# Case Study: A Three-Helix Minibinder on a DUF3201 Domain

The target is a DUF3201 domain-containing protein from Tissierellia, possibly shown here as one domain of a longer chain. Every structure and binding effect described below was computed, not measured, and any of them could be mistaken.

Target sequence: MKDTFMEHNMISCIHERLNFIYSLSENVYKSLKNEMELKALYNYYNGHYIKINDKYEYQKYPVPVISIEGKGDIGFNIDGVWIEFFIDRETFYKANIEELINKYDVEIYGGNNCLIDFYSDGKSVEDLLSDIENSDEEIIGISIYLKDTKYNNIKDAFFEVCSLLNM

Starting binder sequence, 64 residues: MKKTLLEILIELAKEYVKAGLSEEEADRKVREKLREKYGGKLSPRRMEKIVEVFFILAEFYKNQ

This is the structural model for those sequences.
């Protein structure tokens, strides 16, 4: 009953959430643009199967992304913000990966072949580095997720991660 | 040993082909599994790449 009722109202809720994340992304963008000269890419596409009246429909919608040249992307989802970097192996080896993993909810993966997970729960930094060294990946993907985050936390996290990655 | 993402995709591809899922059903289910595994850390870019590989595998096992 409860789940069916919530699913029935899904489209209305999604539009309200999209308006919220657009407003949040504009505020973060304005603030970042005042602090540095960066290009941003605002329209990326996400897609979800949404259950409407007991059937699944695939809904594609634009989501805001701030792309900061030479650093990374800040993407705005309906329940949080993801921050993603693609860096070369040399930059990764210089980074403070241990502190990054300790402070943030992190995934680290192969950038050329998004199929290789280099970081998982319980893995030591030594094992992580060994797996990267034994791979052919020249680009490392790093993402963090800030669930239910606030305006100032997004900027602070982005700049802190840049510092940890020596960017 | 933990299963790699590729090993997981192979298992899902074999399972969904054996079950006779349509492309749309398989697409929905694999995306649900990936969101369950990664949550919000899965960027749209990464999601699409993984799904692309899944369907390559599914096509391979469909033709065995």
């Amino acid at each position: 009953m409860k789940d069916t009722f919530m699913e029935h109202n899904m489209i209305s809720c999604i539009h309200e959430r999209l308006n919220f994340i657009y407003s949040l992304s504009e505020n973060v963008y304005k603030s970042l643009k005042n602090e540095m000269e960066l290009k941003a890419l605002y329209n990326y596409y996400n897609g979800h199967y949404i259950k409407i009246n007991d059937k699944y429909e695939y809904q594609k919608y634009p989501v805001p992304v701030i792309s900061i040249e030479g650093k990374g992307d800040i993407g705005f989802n309906i329940d949080g913000v993801w921050i993603e970097f693609f860096i070369d192996r040399e930059t990764f080896y210089k980074a403070n990966i241990e502190e990054l993993i300790n402070k943030y909810d992190v995934e680290i993966y192969g950038g050329n072949n998004c199929l290789i997970d280099f970081y998982s729960d319980g893995k030591s930094v030594e094992d992580l580095l060994s797996d990267i060294e034994n791979s052919d990946e020249e680009i490392i993907g790093i993402s963090i997720y800030l669930k239910d985050t606030k305006y100032n936390n997004i900027k602070d996290a982005f700049f802190e991660v840049c510092s940890l990655l020596n960017m | 040993m933990k299963k790699t993402l590729l090993e997981i995709l192979i298992e899902l591809a074999k399972e969904y082909v054996k079950a006779g899922l349509s492309e749309e059903e398989a697409d929905r289910k694999v995306r649900e599994k990936l969101r369950e595994k990664y949550g919000g850390k899965l960027s749209p870019r990464r999601m699409e790449k993984i799904v692309e590989v899944f369907f390559i595998l599914a096509e391979f096992y469909k033709n065995q």

The starting design was a small helical protein that laid its second and third helices, and the loop between them, across a mixed surface of the target. Strand residues there include the target's Tyr49, Trp82, Glu84, Phe86, Glu107 and Tyr109; nearby loops add Asn46, Asp105, Cys114, Leu115 and Asp117.

On helix 2, the binder's Arg28 lay against target Tyr49 and Tyr56, Arg35 hydrogen-bonded to Asn46 and the backbone of Gly47, and Tyr38 hydrogen-bonded to Asp117. In the loop, Lys41 formed salt bridges with Asp105 and Glu107, while Ser43 hydrogen-bonded to Glu84. On helix 3, Pro44 sat against Asn46 and Trp82, Arg45 against Tyr44 and Phe86, and Arg46 paired with Asp117 while touching Tyr109 and Cys114. Leu5 of helix 1 reached Leu115.

## 1. Arg46Tyr and Lys49Arg

Both substitutions fell on helix 3. Arg46 made a salt bridge with target Asp117, bonded through its side chain to the backbone of Cys114, and lay against Tyr109. Lys49 rested on Cys114.

The pair is predicted to destabilize the complex severely, so the working design was unchanged. The variant had no reliably modelled position, so its new contacts cannot be read. One plausible factor is that tyrosine has no positive charge to offer Asp117.

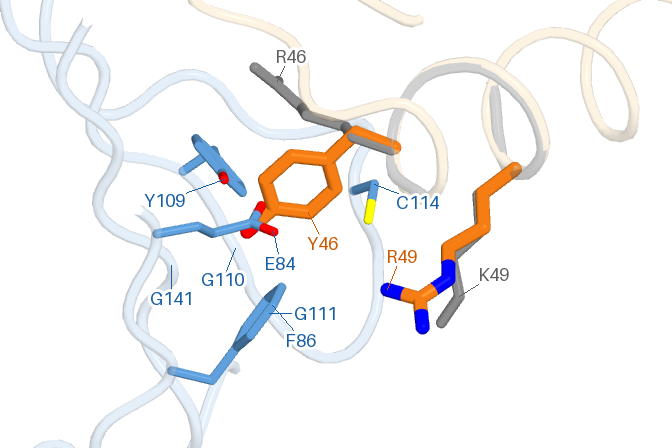
Arg46Tyr and Lys49Arg, with the variant laid onto the earlier design's pose: old side chains gray, new ones orange, and target residues, including Glu84, Phe86, Tyr109 and Cys114, blue. Throughout, dashed lines are the polar contacts of just the one model drawn; the text goes by what most predictions agree on, which may be fewer bonds.

## 2. Arg46Trp and Lys49Glu

The same helix 3 positions changed again, starting from the same contacts: Arg46 with Asp117, Cys114 and Tyr109, and Lys49 against Cys114.

Affinity is expected to fall sharply, and the variant was set aside. No dependable placement emerged for either new residue. Together the substitutions removed two positive charges and added a negative one, which probably suits a site containing Asp117 poorly. The separate effects remain unknown.

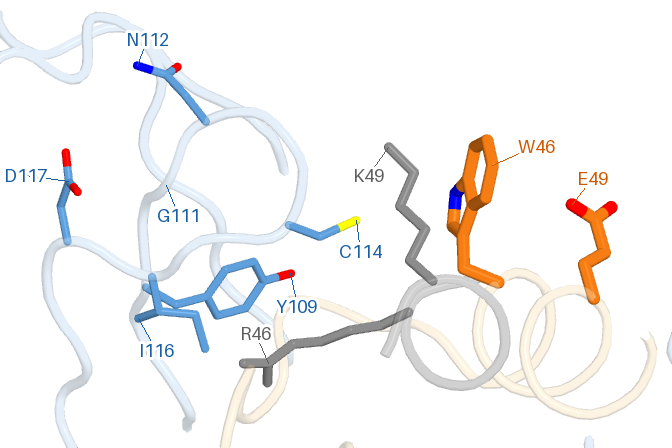
Arg46Trp and Lys49Glu beside target residues Tyr109, Asn112, Cys114, Ile116 and Asp117.

## 3. Arg31His, Lys37Glu and Arg46Gln

Two helix 2 residues changed along with Arg46. Arg31 had only marginal contact with target Tyr49 and Tyr58, and Lys37 was similarly peripheral to Asp117. Arg46 held its salt bridge to Asp117 and its bond to the Cys114 backbone.

This combination, too, is predicted to destabilize the complex by a wide margin; the working design stood. The modelled interface was too uncertain to interpret. Glutamine is polar but uncharged, so it could not replace the salt bridge, though the other substitutions may have contributed.

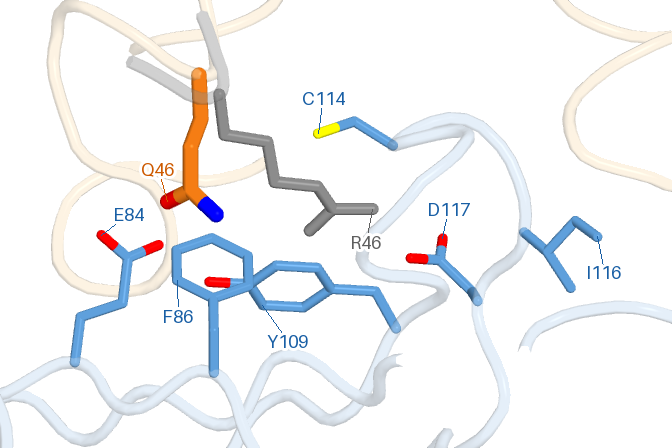
Arg46Gln, with the variant laid onto the earlier design's pose, near target residues Glu84, Phe86, Tyr109, Cys114 and Asp117.

## 4. Pro44Leu and Arg46Met

Pro44, at the start of helix 3, lay against target Asn46 and Trp82. Arg46, slightly further along, engaged Asp117, Cys114 and Tyr109.

The computed result was a large loss of affinity, and neither substitution was kept. Again the new side chains could not be placed with confidence. Methionine is flexible like arginine but uncharged, which may have cost the interaction with Asp117; the contribution of Leu44 cannot be separated.

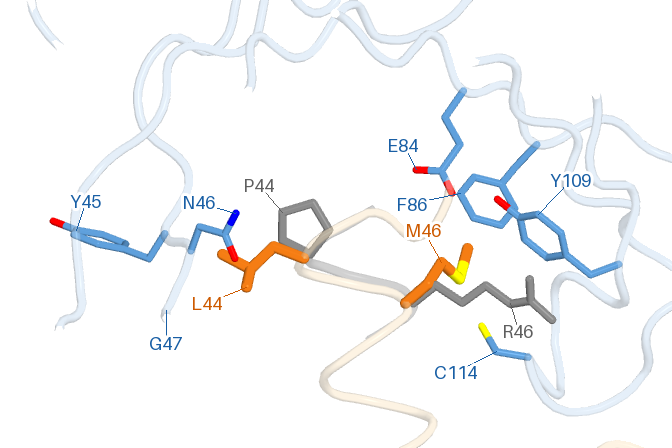
Pro44Leu and Arg46Met, with the variant laid onto the earlier design's pose, near target residues Tyr45, Asn46, Glu84, Phe86, Tyr109 and Cys114.

## 5. Arg28Lys, Lys37Phe and Ile50Phe

Arg28 on helix 2 rested on target Tyr49 and Tyr56. Lys37 was marginal to Asp117, and Ile50 on helix 3 only grazed Cys114 and Leu115.

The trio is expected to reduce affinity, though less drastically than the preceding variants, and the working design was retained. Its contacts could not be resolved. Phenylalanine is much bulkier than isoleucine, so crowding near position 50 is possible, but nothing in the model confirms it.

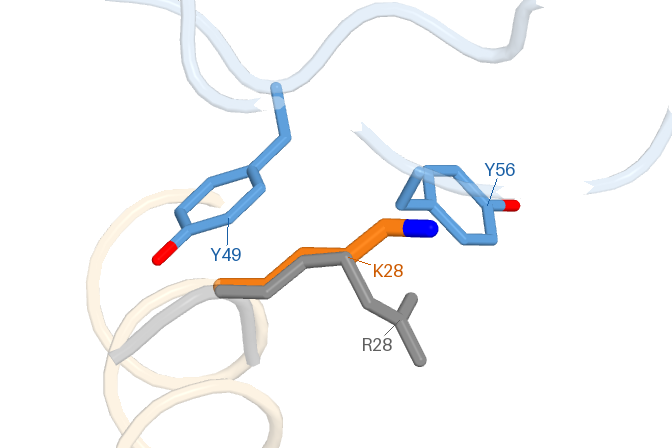
Arg28Lys, with the variant laid onto the earlier design's pose, beside target residues Tyr49 and Tyr56.

## 6. Lys2Pro, Leu5Phe and Arg35Asn

Lys2, near the binder's start, bonded through its side chain to the backbone of target Asp121. Leu5 on helix 1 touched Leu115. Arg35 on helix 2 hydrogen-bonded to Asn46 and the backbone of Gly47 and lay against His48.

A loss of binding was predicted, and all three residues reverted. No trustworthy arrangement was available for the replacements. Proline and asparagine are shorter than the residues they replaced, so some of those polar contacts may have been out of reach.

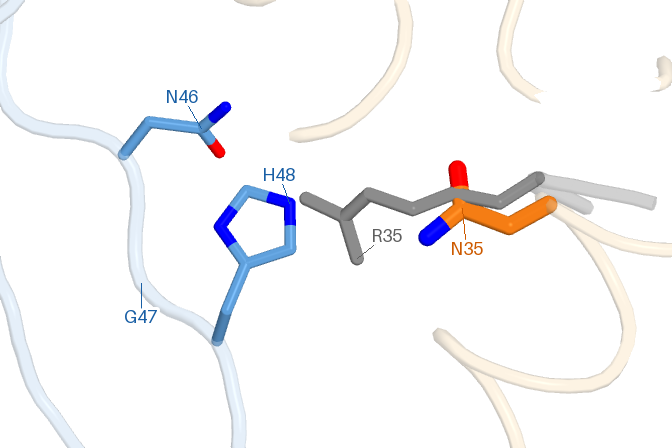
Arg35Asn beside target residues Asn46, Gly47 and His48.

## 7. Arg28Pro and Lys41Tyr

Arg28 lay on target Tyr49 and Tyr56. Lys41, in the loop between helices 2 and 3, formed salt bridges with Asp105 and Glu107, touched Tyr145, and bonded through its own backbone to Ser143.

Predicted affinity was essentially unchanged, so the variant was not adopted. The binder had shifted to a different pose, in which Pro28 had no lasting target contact and Tyr41 lay against Pro62. Because the whole arrangement moved, the similar result says little about either substitution in the original pose.

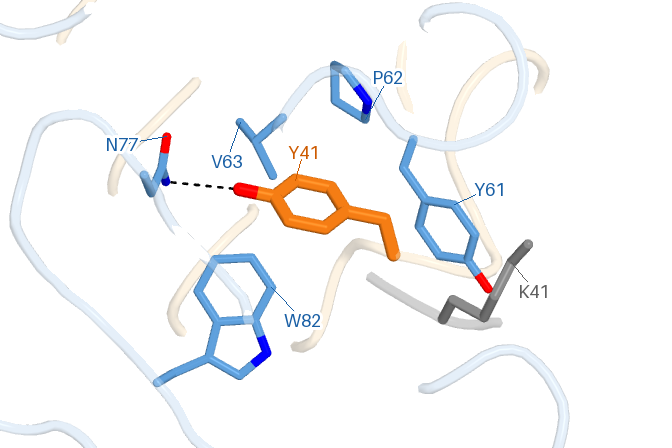
Lys41Tyr, with the old binder laid onto the new pose, near target residues Tyr61, Pro62, Val63, Asn77 and Trp82.

## 8. Leu42Ile and Arg45Tyr

Leu42, in the loop, had no lasting contact with the target. Arg45, on helix 3, lay against target Tyr44 and Phe86.

This variant is predicted to stabilize the complex, and both substitutions were carried forward in a new working design. Ile42 still made no steady contact, whereas Tyr45 now touched Tyr44, Glu84, Phe86 and Cys114. An aromatic ring bearing a polar hydroxyl plausibly suits this mix of aromatic and acidic neighbors. The gain came despite weaker contacts from Arg35 to Asn46 and His48, and the loss of Lys41's salt bridge to Glu107.

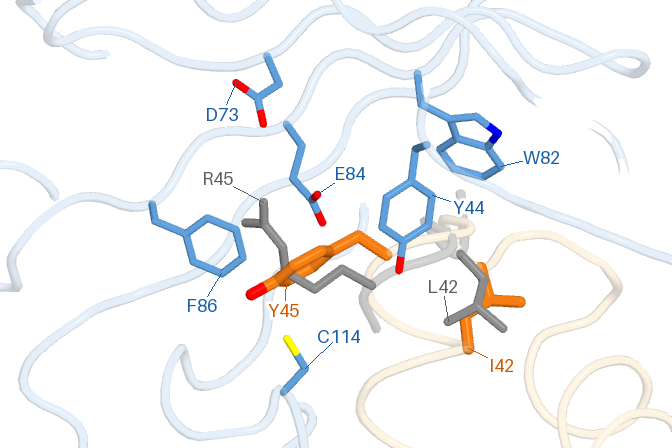
Leu42Ile and Arg45Tyr near target residues Tyr44, Asp73, Trp82, Glu84, Phe86 and Cys114.

## 9. Glu32Val, Arg35Tyr and Ile50Leu

In the new working design, Glu32 on helix 2 made no steady target contact, and Arg35 retained only slight contact with Gly47 and His48. Ile50 on helix 3 skimmed Asn113, Cys114 and Leu115.

The combination is expected to enhance affinity, and all three substitutions joined the working design. Val32 met target Tyr56, Glu57 and Tyr58; Tyr35 lay against Tyr49 and Tyr56; Leu50 settled on Leu115. Less charged, more nonpolar side chains probably suit this tyrosine-rich stretch, although the individual contributions are unresolved.

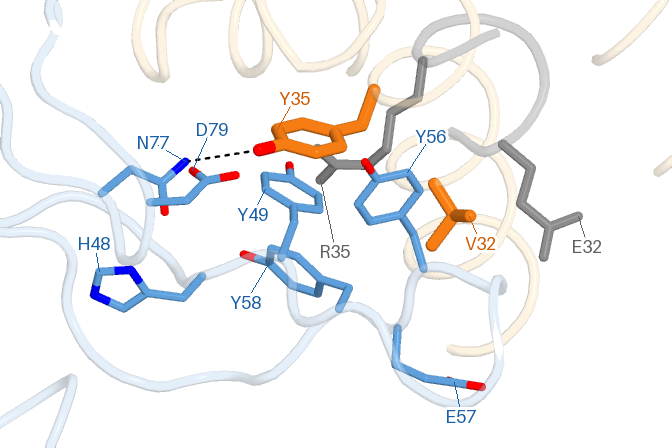
Glu32Val and Arg35Tyr near target residues His48, Tyr49, Tyr56, Tyr58, Asn77 and Asp79.

## 10. Leu5Phe and Tyr45Phe

Leu5 touched target Leu115 from helix 1. The binder's Tyr45 lay against Glu84, Phe86 and Cys114.

Together these are predicted to destabilize the complex strongly, and the working design did not change. Phe5 moved to Asp117, while Phe45 left Phe86 and Cys114 for target Tyr45, Val65, Asp73 and Gly75. Ser43 also lost its hydrogen bond to Glu84. Removing the tyrosine hydroxyl may have made position 45 less suited to its partly polar surroundings, but Phe5 could equally have contributed.

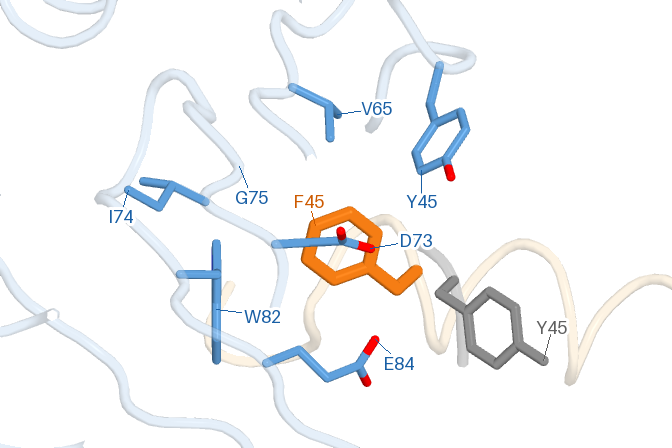
Tyr45Phe near target residues Tyr45, Val65, Asp73, Gly75, Trp82 and Glu84.

## 11. Arg31Phe and Lys41Tyr

Arg31 on helix 2 now lay against target Tyr49 and Tyr58. Lys41 held a salt bridge with Asp105, touched Glu107 and Tyr145, and bonded through its backbone to Tyr145.

A steep drop in affinity was computed, so both substitutions were dropped. Phe31 reached His48 and Tyr49. Tyr41 kept the backbone bond and touched Asp105, Tyr145 and Lys147, but the salt bridge was gone. An uncharged ring is probably a poor substitute for lysine beside Asp105, though Phe31 clouds the comparison.

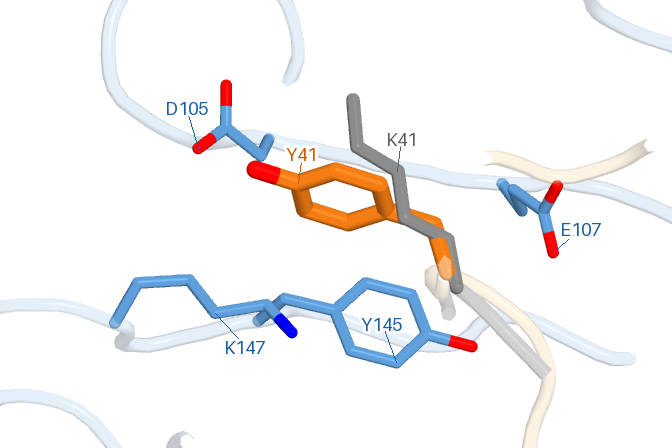
Lys41Tyr near target residues Asp105, Glu107, Tyr145 and Lys147.

## 12. Lys41Met and Arg46Trp

Lys41 paired with target Asp105 from the loop, while Arg46 paired with Asp117 from helix 3 and also held the Cys114 backbone.

The pair is predicted to weaken binding greatly and was not retained. Neither new residue had a dependable position. Both replacements are uncharged, so losing attraction to the target's acids is a reasonable explanation, without showing which loss mattered more.

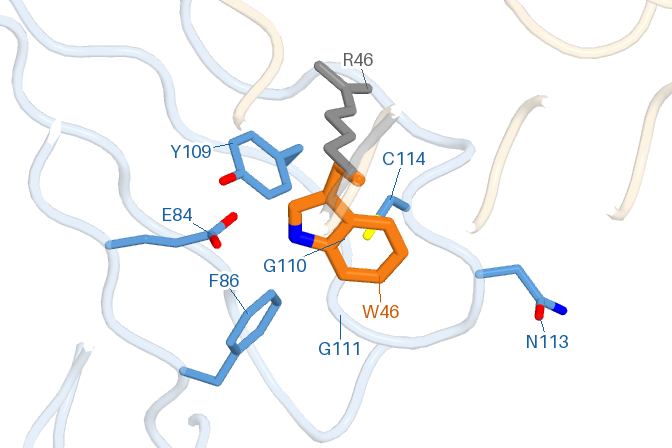
Arg46Trp, with the variant laid onto the earlier design's pose, near target residues Glu84, Phe86, Tyr109, Asn113 and Cys114.

## 13. Tyr38Thr, Lys41Asn and Arg46Lys

Tyr38 on helix 2 hydrogen-bonded to target Asp117, which also paired with Arg46. Lys41 formed its salt bridge with Asp105.

Affinity is expected to suffer a large reduction, leaving the working design intact. The new contacts were too uncertain to describe. Lys46 preserved a positive charge, so charge loss there cannot be the explanation; the smaller, uncharged residues at positions 38 and 41 may have weakened the interface.

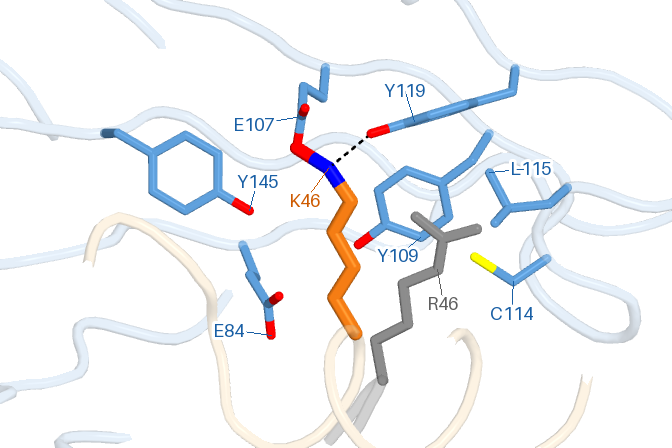
Arg46Lys near target residues Glu84, Glu107, Tyr109, Cys114, Leu115 and Tyr145.

## 14. Tyr35Trp, Tyr45Phe and Arg46Tyr

Tyr35 lay against target Tyr49 and Tyr56 from helix 2. On helix 3, Tyr45 met Glu84, Phe86 and Cys114, and Arg46 held Asp117 and the Cys114 backbone.

The computed complex was far less stable, and the earlier residues were restored. No clear interface could be assigned to the variant. Losing the charge at position 46 may have hurt, but with three neighboring regions altered, the cause cannot be isolated.

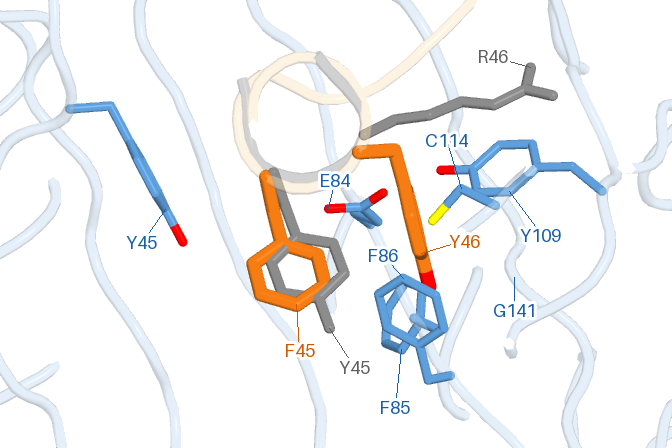
Tyr45Phe and Arg46Tyr, with the variant laid onto the earlier design's pose, near target residues Tyr45, Glu84, Phe86, Tyr109 and Cys114.

## 15. Leu5Tyr and Arg28Trp

Leu5 rested on target Leu115 from helix 1. Arg28 on helix 2 had only a light contact with Tyr58.

This variant is predicted to destabilize the complex severely, and the working design was kept. Yet Tyr5 gained a hydrogen bond to Glu107, a backbone bond to Asp121, and contacts with Leu115 and Tyr119; Trp28 lay on Tyr49. Elsewhere, Tyr38 lost its bond to Asp117 and Lys41 its packing against Asp105. The added bulk may have displaced those better-suited contacts.

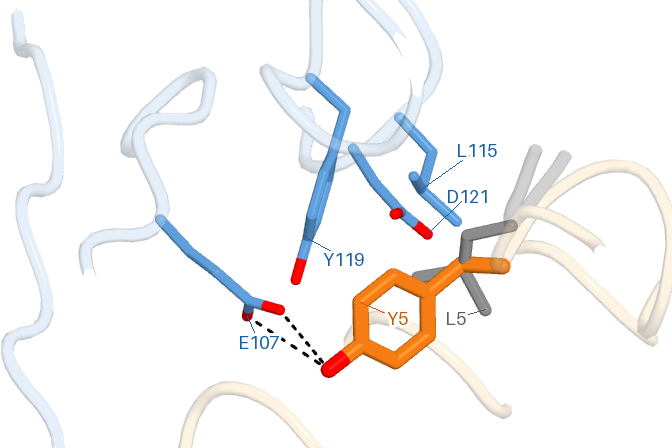
Leu5Tyr, with the old binder laid onto the new pose, near target residues Glu107, Leu115, Tyr119 and Asp121.

## 16. Ser43Asp and Pro44Leu

Ser43 in the loop lay against target Trp82 and hydrogen-bonded to Glu84. Its neighbor Pro44 sat against target Tyr45 and Trp82.

A large loss of affinity was predicted, and neither change was accepted. The replacements could not be placed reliably. Aspartate would bring a negative charge near Glu84, a likely source of repulsion, although Leu44 might also have contributed.

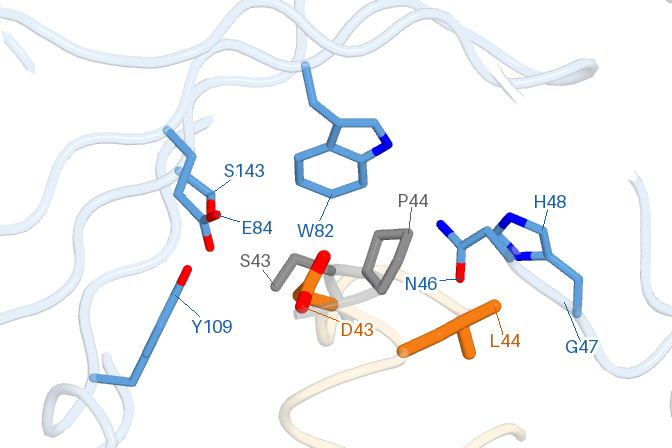
Ser43Asp and Pro44Leu near target residues Asn46, His48, Trp82, Glu84, Tyr109 and Ser143.

## 17. Ser43Ala and Tyr45Gly

Ser43 again began with its contact to target Trp82 and hydrogen bond to Glu84. The binder's Tyr45 covered Glu84, Phe86 and Cys114.

The pair is expected to reduce affinity, by a plain rather than drastic amount, and was rejected. Ala43 still touched Trp82 and Glu84, but without the hydrogen bond. Gly45 offered only a backbone bond to Glu84. With no side chain, glycine could not reproduce tyrosine's broad contact, a probable part of the loss.

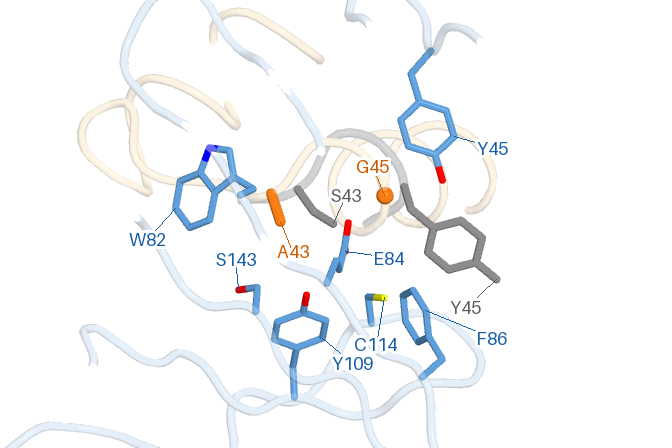
Ser43Ala and Tyr45Gly near target residues Tyr45, Trp82, Glu84, Phe86, Cys114 and Ser143.

## 18. Ser43Pro and Tyr45Ala

The starting contacts were the same: Ser43 with target Trp82 and Glu84, and the binder's Tyr45 with Glu84, Phe86 and Cys114.

Here the predicted destabilization was large, and the working design remained in place. Pro43 touched Trp82, Glu84 and Ser143, while Ala45 reached only target Tyr45. Alanine's small side chain probably left much of the former aromatic contact unfilled. The contacts do not explain why this variant fared worse than the alanine–glycine pair.

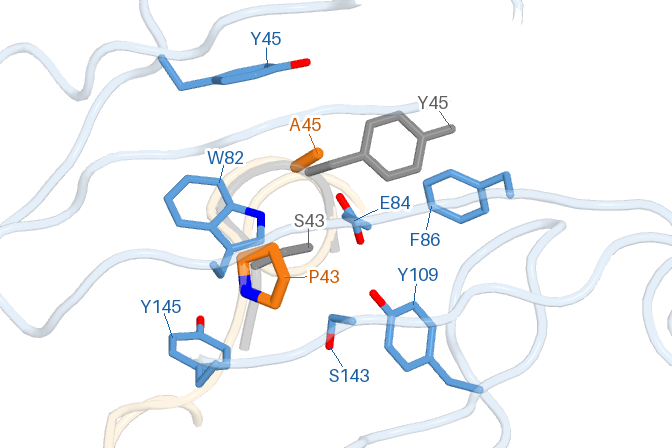
Ser43Pro and Tyr45Ala near target residues Tyr45, Trp82, Glu84, Phe86, Ser143 and Tyr145.

## 19. Tyr38Lys and Pro44Met

Tyr38 on helix 2 hydrogen-bonded to target Asp117 and lay against it. Pro44, at the start of helix 3, touched target Tyr45 and Trp82.

The two substitutions are predicted to stabilize the complex, and both entered the working design. Lys38 formed salt bridges with Glu107 and Asp117. Met44 kept the contacts with Tyr45 and Trp82 and added Val63; Leu6 also came to rest on Leu115. A positive charge beside two acids and a flexible nonpolar chain among nonpolar and aromatic neighbors offer a sensible joint explanation, though their shares are unknown.

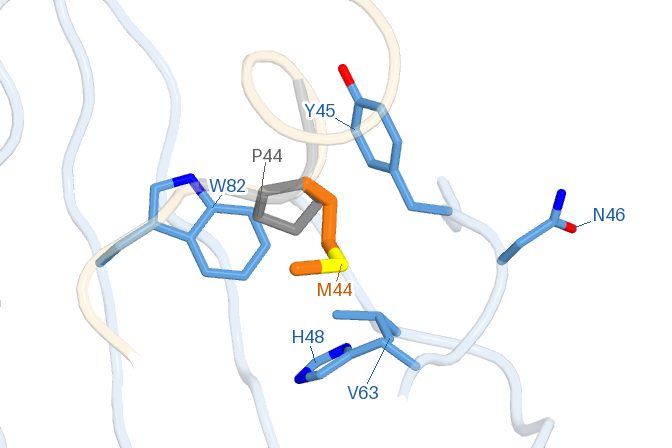
Pro44Met near target residues Tyr45, Asn46, His48, Val63 and Trp82.

## The final design

The last working design was also the best overall. It combined Glu32Val, Arg35Tyr, Tyr38Lys, Leu42Ile, Pro44Met, Arg45Tyr and Ile50Leu, and its predicted affinity was much better than that of the starting binder.

Final binder sequence: MKKTLLEILIELAKEYVKAGLSEEEADRKVRVKLYEKKGGKISMYRMEKLVEVFFILAEFYKNQ

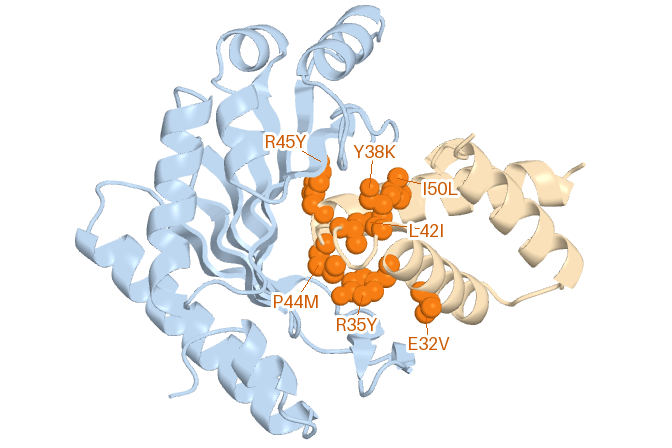
The whole final complex, with the target pale blue, the binder pale orange, and side chains that differ from the start shown as orange spheres.

## What this target wants from a binder

The predictions favor positive charge opposite the target's acidic patch. Lys38 meets Glu107 and Asp117, Lys41 meets Asp105, and Arg46 joins Asp117 to the Cys114 backbone. Every replacement tried at Arg46 accompanied a large predicted loss, even lysine, but always alongside other changes. Keeping arginine is therefore the cautious choice, not a proven requirement. At position 41, uncharged replacements brought no gain; the one neutral result came with a different pose.

Position 45 favors tyrosine, which lies against Glu84, Phe86 and Cys114. Phenylalanine, glycine and alanine all appeared in weaker variants, though never alone. Next to it, Ser43 combines contact with Trp82 and a hydrogen bond to Glu84; aspartate, alanine and proline brought no improvement there. Position 44 favors flexible, nonpolar methionine against Tyr45, Val63 and Trp82. Leucine fared poorly in both of its combinations, so nonpolar character alone may not be enough.

Along helix 2, Val32 and Tyr35 suit the target's tyrosine-rich surface. In the final model, Tyr35 also hydrogen-bonds to Asn77 and Asp79. Asparagine and tryptophan at position 35 belonged to losing combinations. Near Leu115, modest nonpolar residues such as Leu6 and Leu50 fit well, while aromatic replacements at Leu5 and phenylalanine at position 50 accompanied losses.

The broad lesson is to match charge to the acids, place tyrosine where aromatic and polar groups meet, and avoid bulk that disturbs established contacts. More contacts at one position did not guarantee a better predicted complex.